Mutating a minibinder against an archaeal nucleotidyltransferase

The target is an archaeal polymerase beta nucleotidyltransferase domain-containing protein.

Target sequence: MSLDYEKIVSNILKKEDYIILSYLFGSYARGDMNSLSDLDVGVLYASEIDSHRKYEHRLKLTGELAAACKINKIDIIDMEKSSVLLNYNIIKQGKILKSLDENKRIEFETMILSRYLDQKFHIERHNTLVLKSIASRGLV

Starting binder: NELSPEEYQETLERISKAFRKAMRELLEKYGPGPITEEMRRELNQHMRAAYQQARKEKLDIPRVAFLELMYADYMEEKEKAQ

A model of the two together, with the target as the first chain:
Amino acid sequence: MSLDYEKIVSNILKKEDYIILSYLFGSYARGDMNSLSDLDVGVLYASEIDSHRKYEHRLKLTGELAAACKINKIDIIDMEKSSVLLNYNIIKQGKILKSLDENKRIEFETMILSRYLDQKFHIERHNTLVLKSIASRGLV
Amino acid sequence: NELSPEEYQETLERISKAFRKAMRELLEKYGPGPITEEMRRELNQHMRAAYQQARKEKLDIPRVAFLELMYADYMEEKEKAQ
């Protein structure tokens, strides 16, 4: 209500040297959170950071977010290691908290999207309907 | 500085036409079979280029929705090539 979680989390993440891209997603991004909801944050680390450093960083960041947001349930997702489906949902419905390089963000998001859509086989039918709708509106 | 309906249509049609031409060339190069990671990288380069052109020309469309439209264009060209 009074706390701006997006701004608080963004400010903390912008100070983290190893995070190149991050999203707020889930109920906090939608604004329909309750007392049982996780604060869900997706992160993309710099390519050179190893798993041990990622683990230590996640523990530190979890503590900082919990303190700043006064929330016990923090879930920090390493998007490099996450499923294509989860990542697609994050980039489609999430809010950008940090982006150091727009070109790298677009590259990452395009890769996730192309893999997801290739797997689902639903795109052909949907795209035909969307393209026809756009063309019809544009002719008006 | 929003585009008029006519400008919107013309811009989207021009971008889609250029993208589809690139997709036909891509499919000639790699064939219409299952996408390899090398082919995907080139597809993605073209999708990103199309998005950047749309931004330059003030096509006000959400990024993910635009990329989904470009992927649809690719899939239509792939189906024609099969």

All structures and binding effects here come from computational predictions of the complex, not from measurement.

Q: What follows from changing the binder's isoleucine 35 to proline, glutamate 68 to aspartate and glutamate 76 to lysine?

A: The modelled interface deteriorates sharply, leaving no reliable placement for the binder. Glu68, in helix 3, normally hydrogen-bonds to target Tyr88, forms a salt bridge with Lys92 and rests against Leu113. The shorter aspartate may fall short, though the mutations at peripheral Ile35 and Glu76 could also matter.

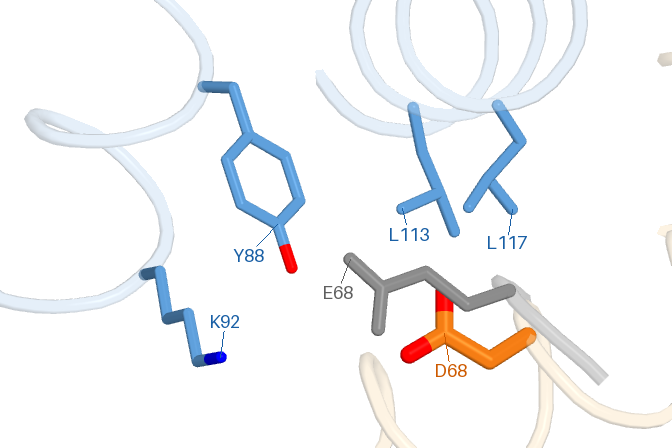
Glutamate 68 to aspartate, with the old side chain gray, the new one orange, and target Tyr88, Lys92 and Leu113 blue. These views use one predicted model apiece and draw its polar contacts as dashes; some don't hold up in repeat predictions, and the text doesn't count them.

Q: What about arginine 40 to threonine, glutamate 68 to glycine and alanine 72 to asparagine?

A: This step is computed to be strongly unfavorable. Arg40, in helix 2, lies along target Met111 and Arg115, hydrogen-bonds to the Ser114 backbone and pairs with Asp118. Threonine lacks its reach and charge, while glycine removes the Glu68 side chain. Ala72 has no lasting contact to lose.

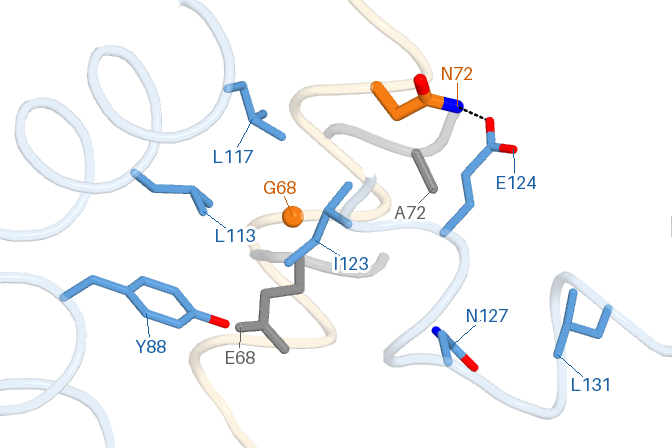
Glutamate 68 to glycine and alanine 72 to asparagine, near target Tyr88, Leu117 and Ile123.

Q: How does the binder fare with arginine 40 to phenylalanine and glutamate 68 to serine?

A: Binding is predicted to weaken greatly, and the pose becomes uncertain. Neither replacement is charged, so the salt bridges to target Asp118 and Lys92 are both forfeited. Their separate costs are unknown.

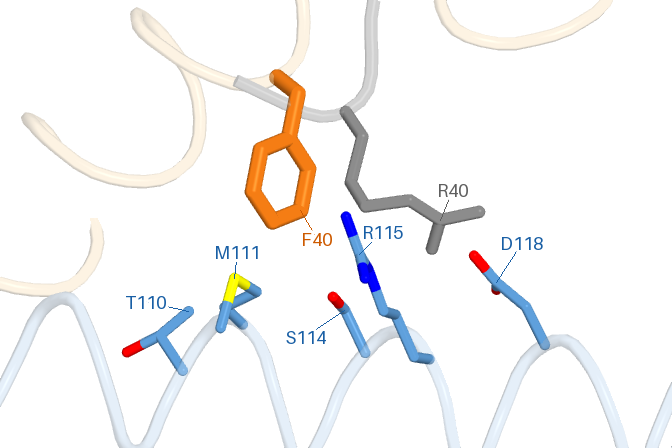
Arginine 40 to phenylalanine, beside target Met111, Arg115 and Asp118.

Q: What comes of glutamine 9 to asparagine, asparagine 44 to aspartate and glutamate 79 to alanine?

A: The modelled interface deteriorates, with no dependable pose. In the parent sequence, Gln9 touches target Leu139, Glu79 has no regular partner, and Asn44 sits against Thr110 and hydrogen-bonds to Ser114. Aspartate cannot donate a hydrogen bond and is costly to bury, which may contribute.

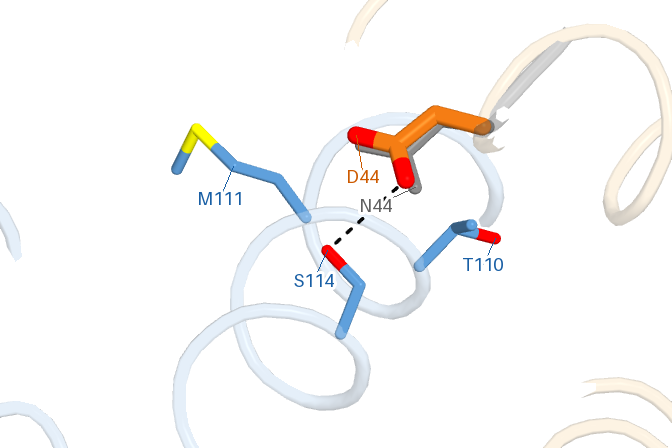
Asparagine 44 to aspartate, beside target Thr110 and Ser114.

Q: What does glutamate 37 to tyrosine do alone?

A: It is computed to be unfavorable. Glu37, in helix 2, forms a salt bridge with target Arg115. Tyrosine gives up that charge and adds a bulky ring, but without a trustworthy pose the cause remains open.

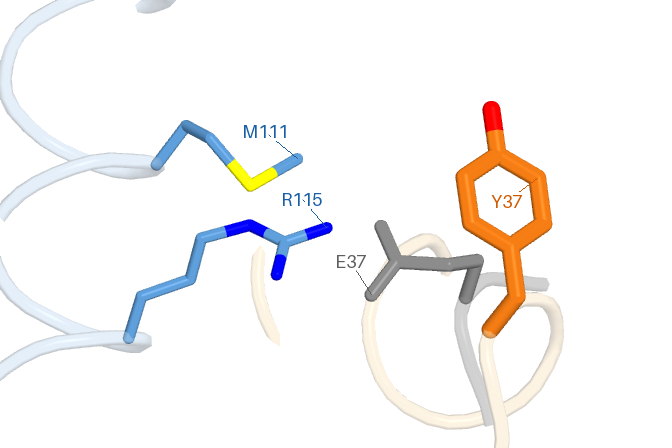
Glutamate 37 to tyrosine, near target Met111 and Arg115.

Q: How do glutamine 9 to methionine and valine 64 to aspartate affect the complex?

A: They are predicted to weaken binding, and no clear pose emerges. Val64, in helix 3, leans on target Lys92. Aspartate might pair with that lysine, but it also puts a charge near hydrophobic Ile91 and Leu113. Altering Gln9's contact with target Leu139 could matter too.

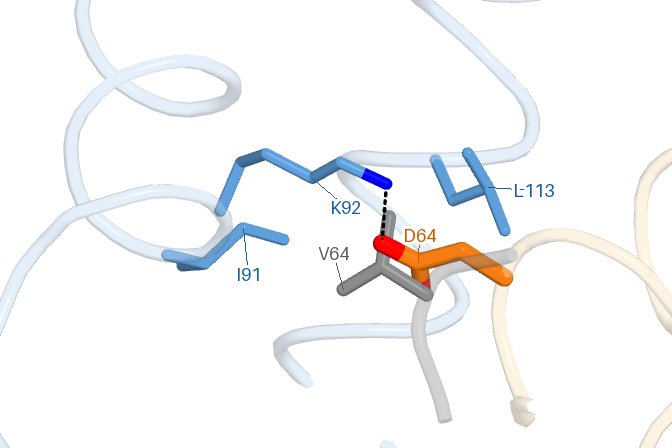
Valine 64 to aspartate, near target Ile91, Lys92 and Leu113.

Q: What is the effect of isoleucine 35 to valine?

A: The modelled interface deteriorates and the binder's placement becomes doubtful. This loop residue only grazes target Asp118, so its contacts do not explain the result.

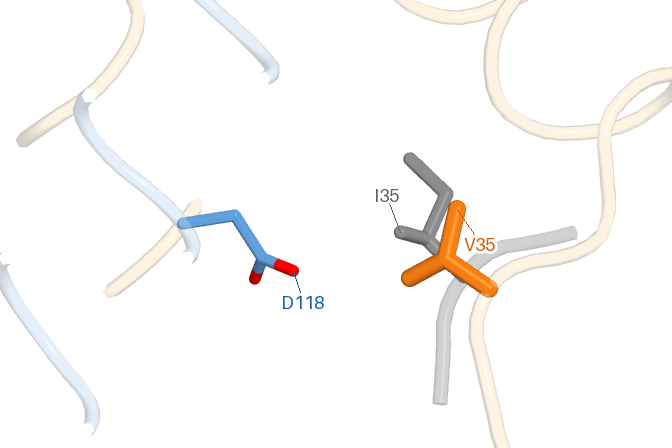
Isoleucine 35 to valine, near target Asp118.

Q: What happens with alanine 72 to serine?

A: Predicted binding is essentially unchanged. Ser72, in helix 3, brushes target Phe121, while binder Arg55 loses its salt bridge to target Glu102. One small side chain seems as good as the other, and the parent sequence stays.

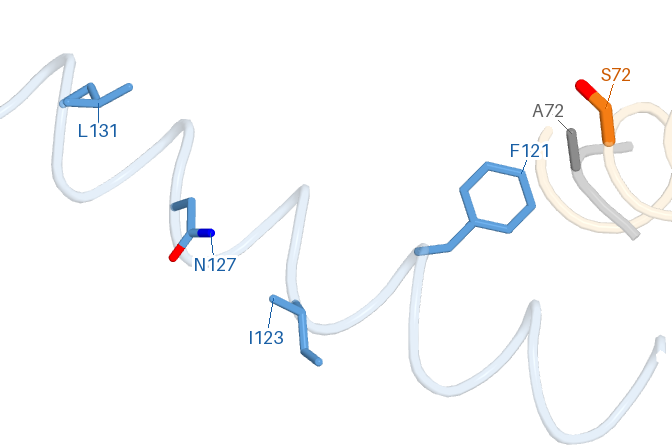
Alanine 72 to serine, near target Phe121 and Ile123.

Q: What about arginine 48 to lysine, glutamate 68 to glutamine and alanine 72 to asparagine?

A: The combination is computed to be unfavorable and yields no settled pose. Arg48 lies against target Ile106, Glu107 and Thr110, and lysine preserves its charge. Glutamine keeps Glu68's length but cannot form the salt bridge to target Lys92, a plausible cause that this step does not isolate.

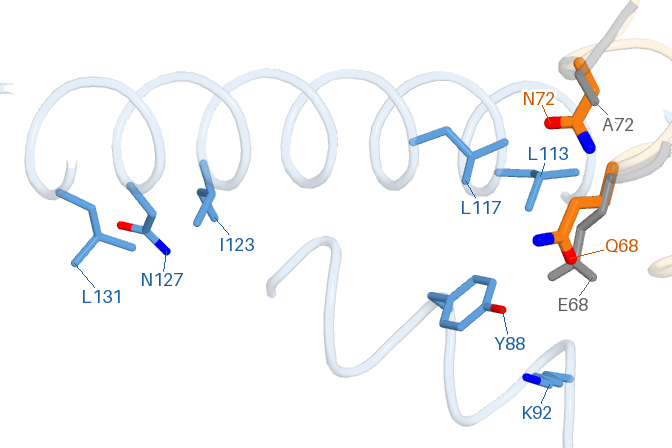
Glutamate 68 to glutamine and alanine 72 to asparagine, near target Tyr88, Lys92 and Ile123.

Q: What results from leucine 69 to phenylalanine, tyrosine 71 to glutamine and methionine 75 to leucine?

A: The modelled interface deteriorates severely, with no credible pose. Of these helix 3 residues, only Tyr71 consistently engages the target, covering Ser114, Leu117 and Asp118 and hydrogen-bonding to Asp118. Losing its broad ring is the likeliest explanation.

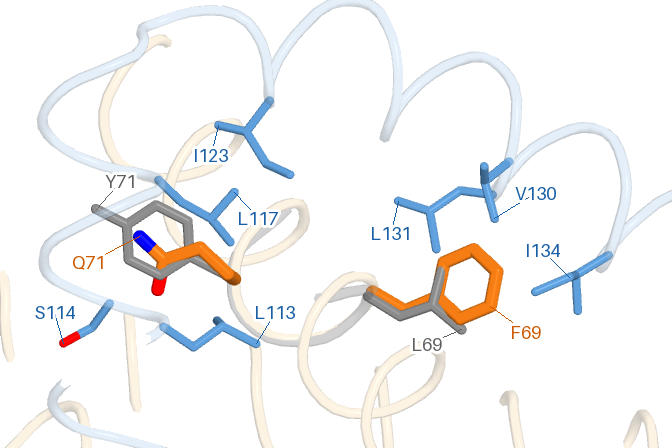
Tyrosine 71 to glutamine and leucine 69 to phenylalanine, overlaid on the parent's pose near target Ser114, Leu117 and Ile123.

Q: What does methionine 75 to arginine do?

A: It is predicted to strengthen binding. Met75 has no stable contact, whereas Arg75 forms a salt bridge with target Asp118 and lies against Phe121. A long side chain with a flat, positive tip suits an acid beside an aromatic ring. Arg75 joins the parent sequence.

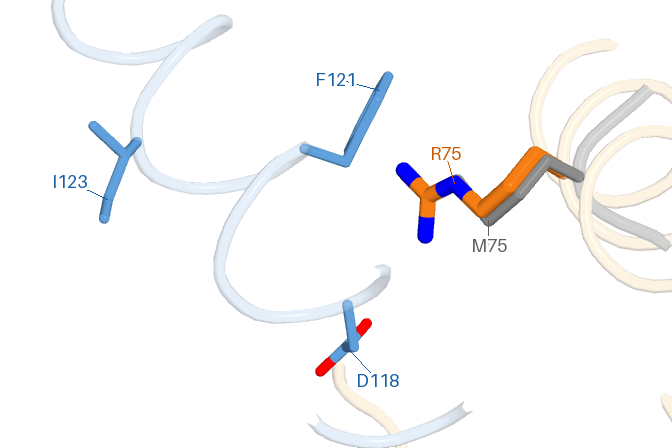
Methionine 75 to arginine, beside target Asp118 and Phe121.

Q: How do methionine 47 to serine and arginine 63 to tryptophan fare?

A: They are computed to be strongly unfavorable. Ser47 lacks methionine's contact with target Thr110. Trp63 settles against target Ile106, Glu109 and Thr110 but gives up arginine's salt bridge to Glu109. Binder Leu67 gains contact with Thr110, while Arg48 loses it and Tyr71 loses a hydrogen bond to the Asp118 backbone. The new packing apparently cannot offset the losses.

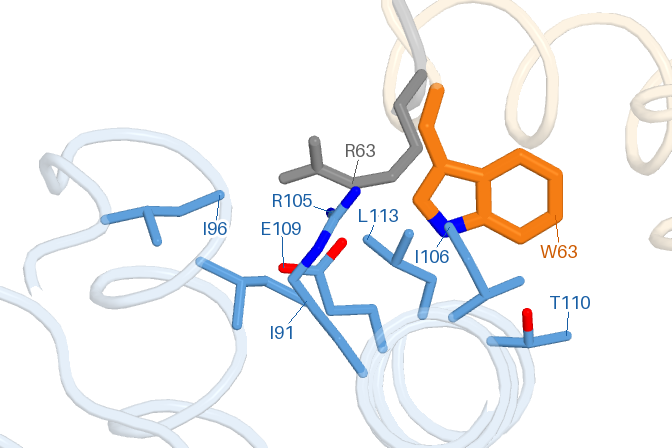
Arginine 63 to tryptophan, among target Ile106, Glu109 and Thr110.

Q: What follows from arginine 48 to isoleucine and glutamine 52 to lysine?

A: The modelled interface improves, and both helix 2 mutations are kept. Ile48 meets the same target residues as arginine, Ile106, Glu107 and Thr110, so a compact hydrophobic group seems sufficient. Lys52, like glutamine, only skims target Asn103. Binder Tyr51 and Arg63 lose some packing, so the contacts do not clearly explain the gain.

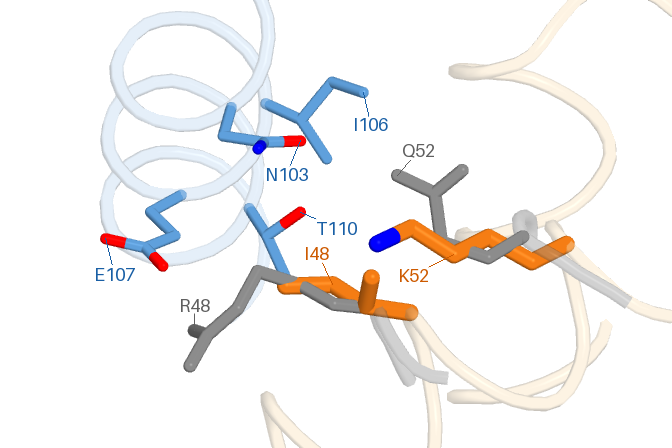
Arginine 48 to isoleucine and glutamine 52 to lysine, facing target Asn103, Ile106 and Thr110.

Q: What comes of tyrosine 8 to lysine, arginine 63 to lysine and alanine 72 to leucine?

A: Together they are predicted to strengthen binding, and all enter the parent sequence. Position 8 stays off the interface. Lys63, like arginine, touches target Ile106 and pairs with Glu109 despite nearby positive Arg105. Leu72 now nestles against target Phe121, as does binder Tyr71, and Tyr51 regains target Ile106. Added hydrophobic contact plausibly helps, though no mutation can be credited alone.

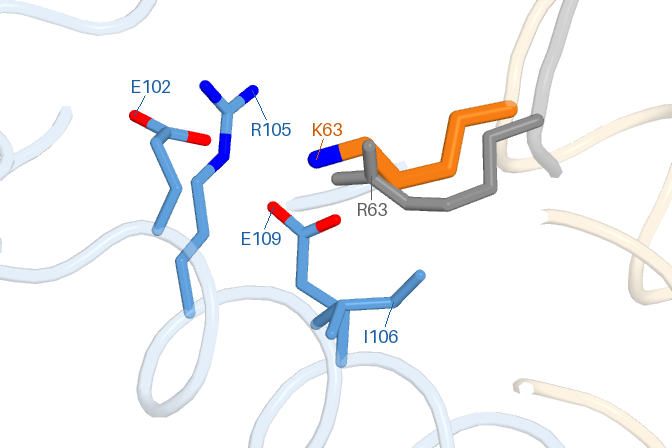
Arginine 63 to lysine, near target Arg105, Ile106 and Glu109.

Q: What about arginine 40 to proline, tyrosine 51 to leucine and lysine 52 to arginine?

A: The modelled interface deteriorates drastically, and the pose is unresolved. Proline removes Arg40's interactions and may distort helix 2. The other mutations could disturb Tyr51's contact with target Ile106 and the hydrogen bond Lys52 now makes to target Asn103.

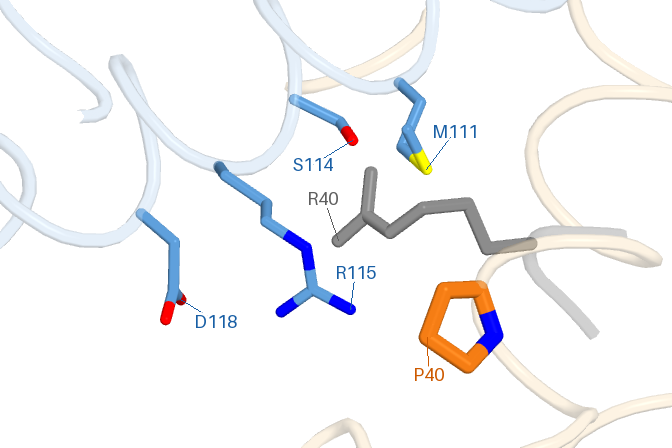
Arginine 40 to proline, near target Ser114, Arg115 and Asp118.

Q: What does arginine 40 to tyrosine do by itself?

A: It is predicted to weaken binding greatly. Tyr40 lies against target Ser114, Arg115 and Asp118 and hydrogen-bonds to Asp118. However, the salt bridge, the bond to the Ser114 backbone and the Met111 contact vanish. These evidently outweigh any repulsion between Arg40 and target Arg115.

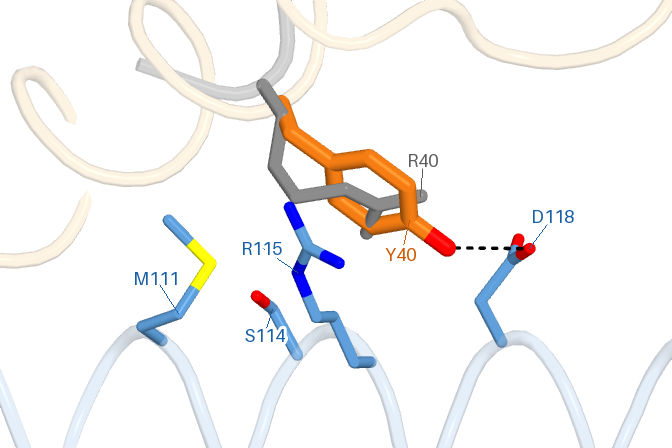
Arginine 40 to tyrosine, beside target Ser114, Arg115 and Asp118.

Q: How does the binder respond to glutamate 37 to aspartate and tyrosine 71 to tryptophan?

A: The modelled interface holds about level, and neither mutation is kept. Asp37 scarcely reaches target Arg115. Trp71 covers target Ser114, Leu117, Asp118 and Phe121 as tyrosine does, without the hydrogen bonds to Asp118, and binder Leu72 slips off Phe121. Aromatic coverage may matter more here than the hydroxyl.

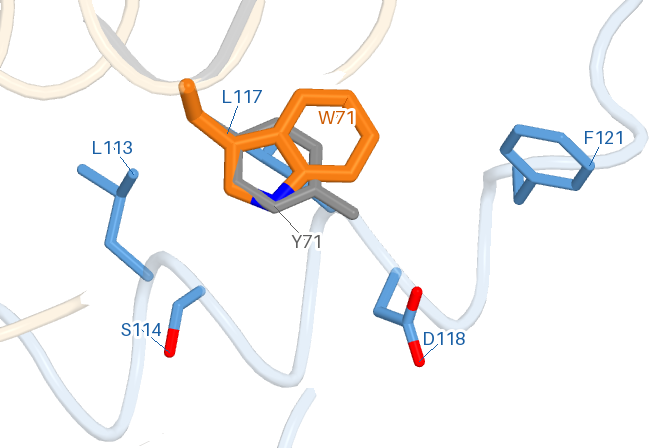
Tyrosine 71 to tryptophan, with the old binder overlaid on the new pose, beside target Leu117, Asp118 and Phe121.

Q: What is the effect of glutamate 37 to leucine?

A: It is computed to be roughly neutral, so Glu37 remains. Leucine abandons the salt bridge to target Arg115 and only brushes Met111. That bridge therefore looks dispensable, and the earlier cost of tyrosine may reflect its bulk, although the parent sequence differed then.

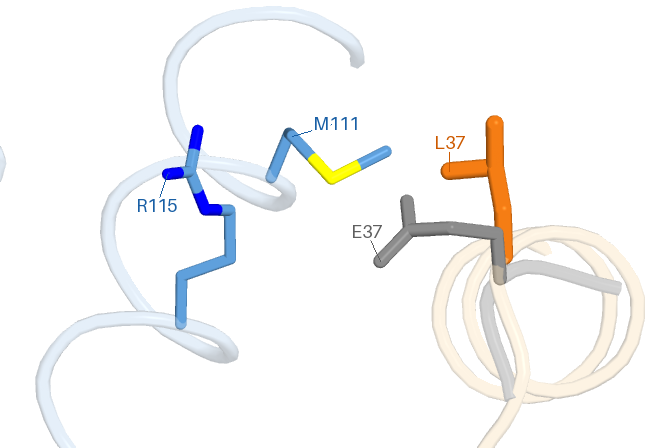
Glutamate 37 to leucine, near target Met111 and Arg115.

The best design carries Lys8, Ile48, Lys52, Lys63, Leu72 and Arg75. Its modelled interface is far better than the starting one and is predicted with confidence.

Final binder: NELSPEEKQETLERISKAFRKAMRELLEKYGPGPITEEMRRELNQHMIAAYKQARKEKLDIPKVAFLELMYLDYREEKEKAQ

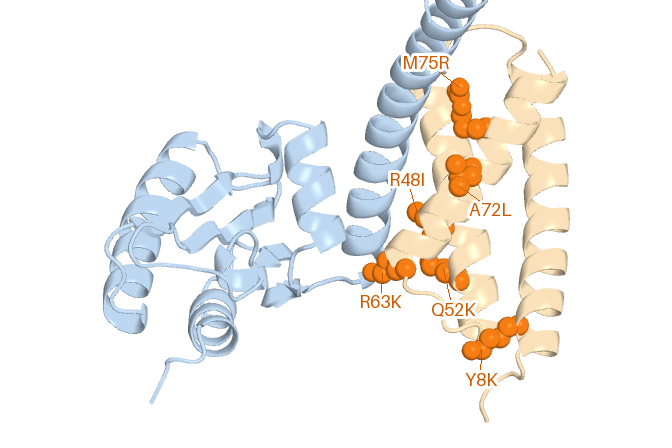
The final complex, with the target pale blue, the binder pale orange and the mutated side chains as orange spheres.

The predictions favor a binder whose second and third helices combine hydrophobic packing with long, charged side chains. Target Asp118 is best met by arginines at binder positions 40 and 75, each supported by a single mutation. Less directly, the results favor a positive residue at 63 for target Glu109 and glutamate at 68 for target Tyr88 and Lys92.

For packing, the models favor a large aromatic at binder position 71 over target Ser114 to Phe121, with Leu72 alongside. Binder Met47, Ile48 and Tyr51 cover the target's Ile106 and Thr110 patch, Leu67 meets Leu113, and Asn44 supplies a hydrogen bond to Ser114.

The predictions argue against replacing binder Arg40, trimming Ile35 or placing tyrosine at the otherwise tolerant position 37. Shortening or neutralizing Glu68, removing the ring at 71, pairing Ser47 with Trp63, and adding acids at 44 or 64 also look risky, though these appear only in combinations.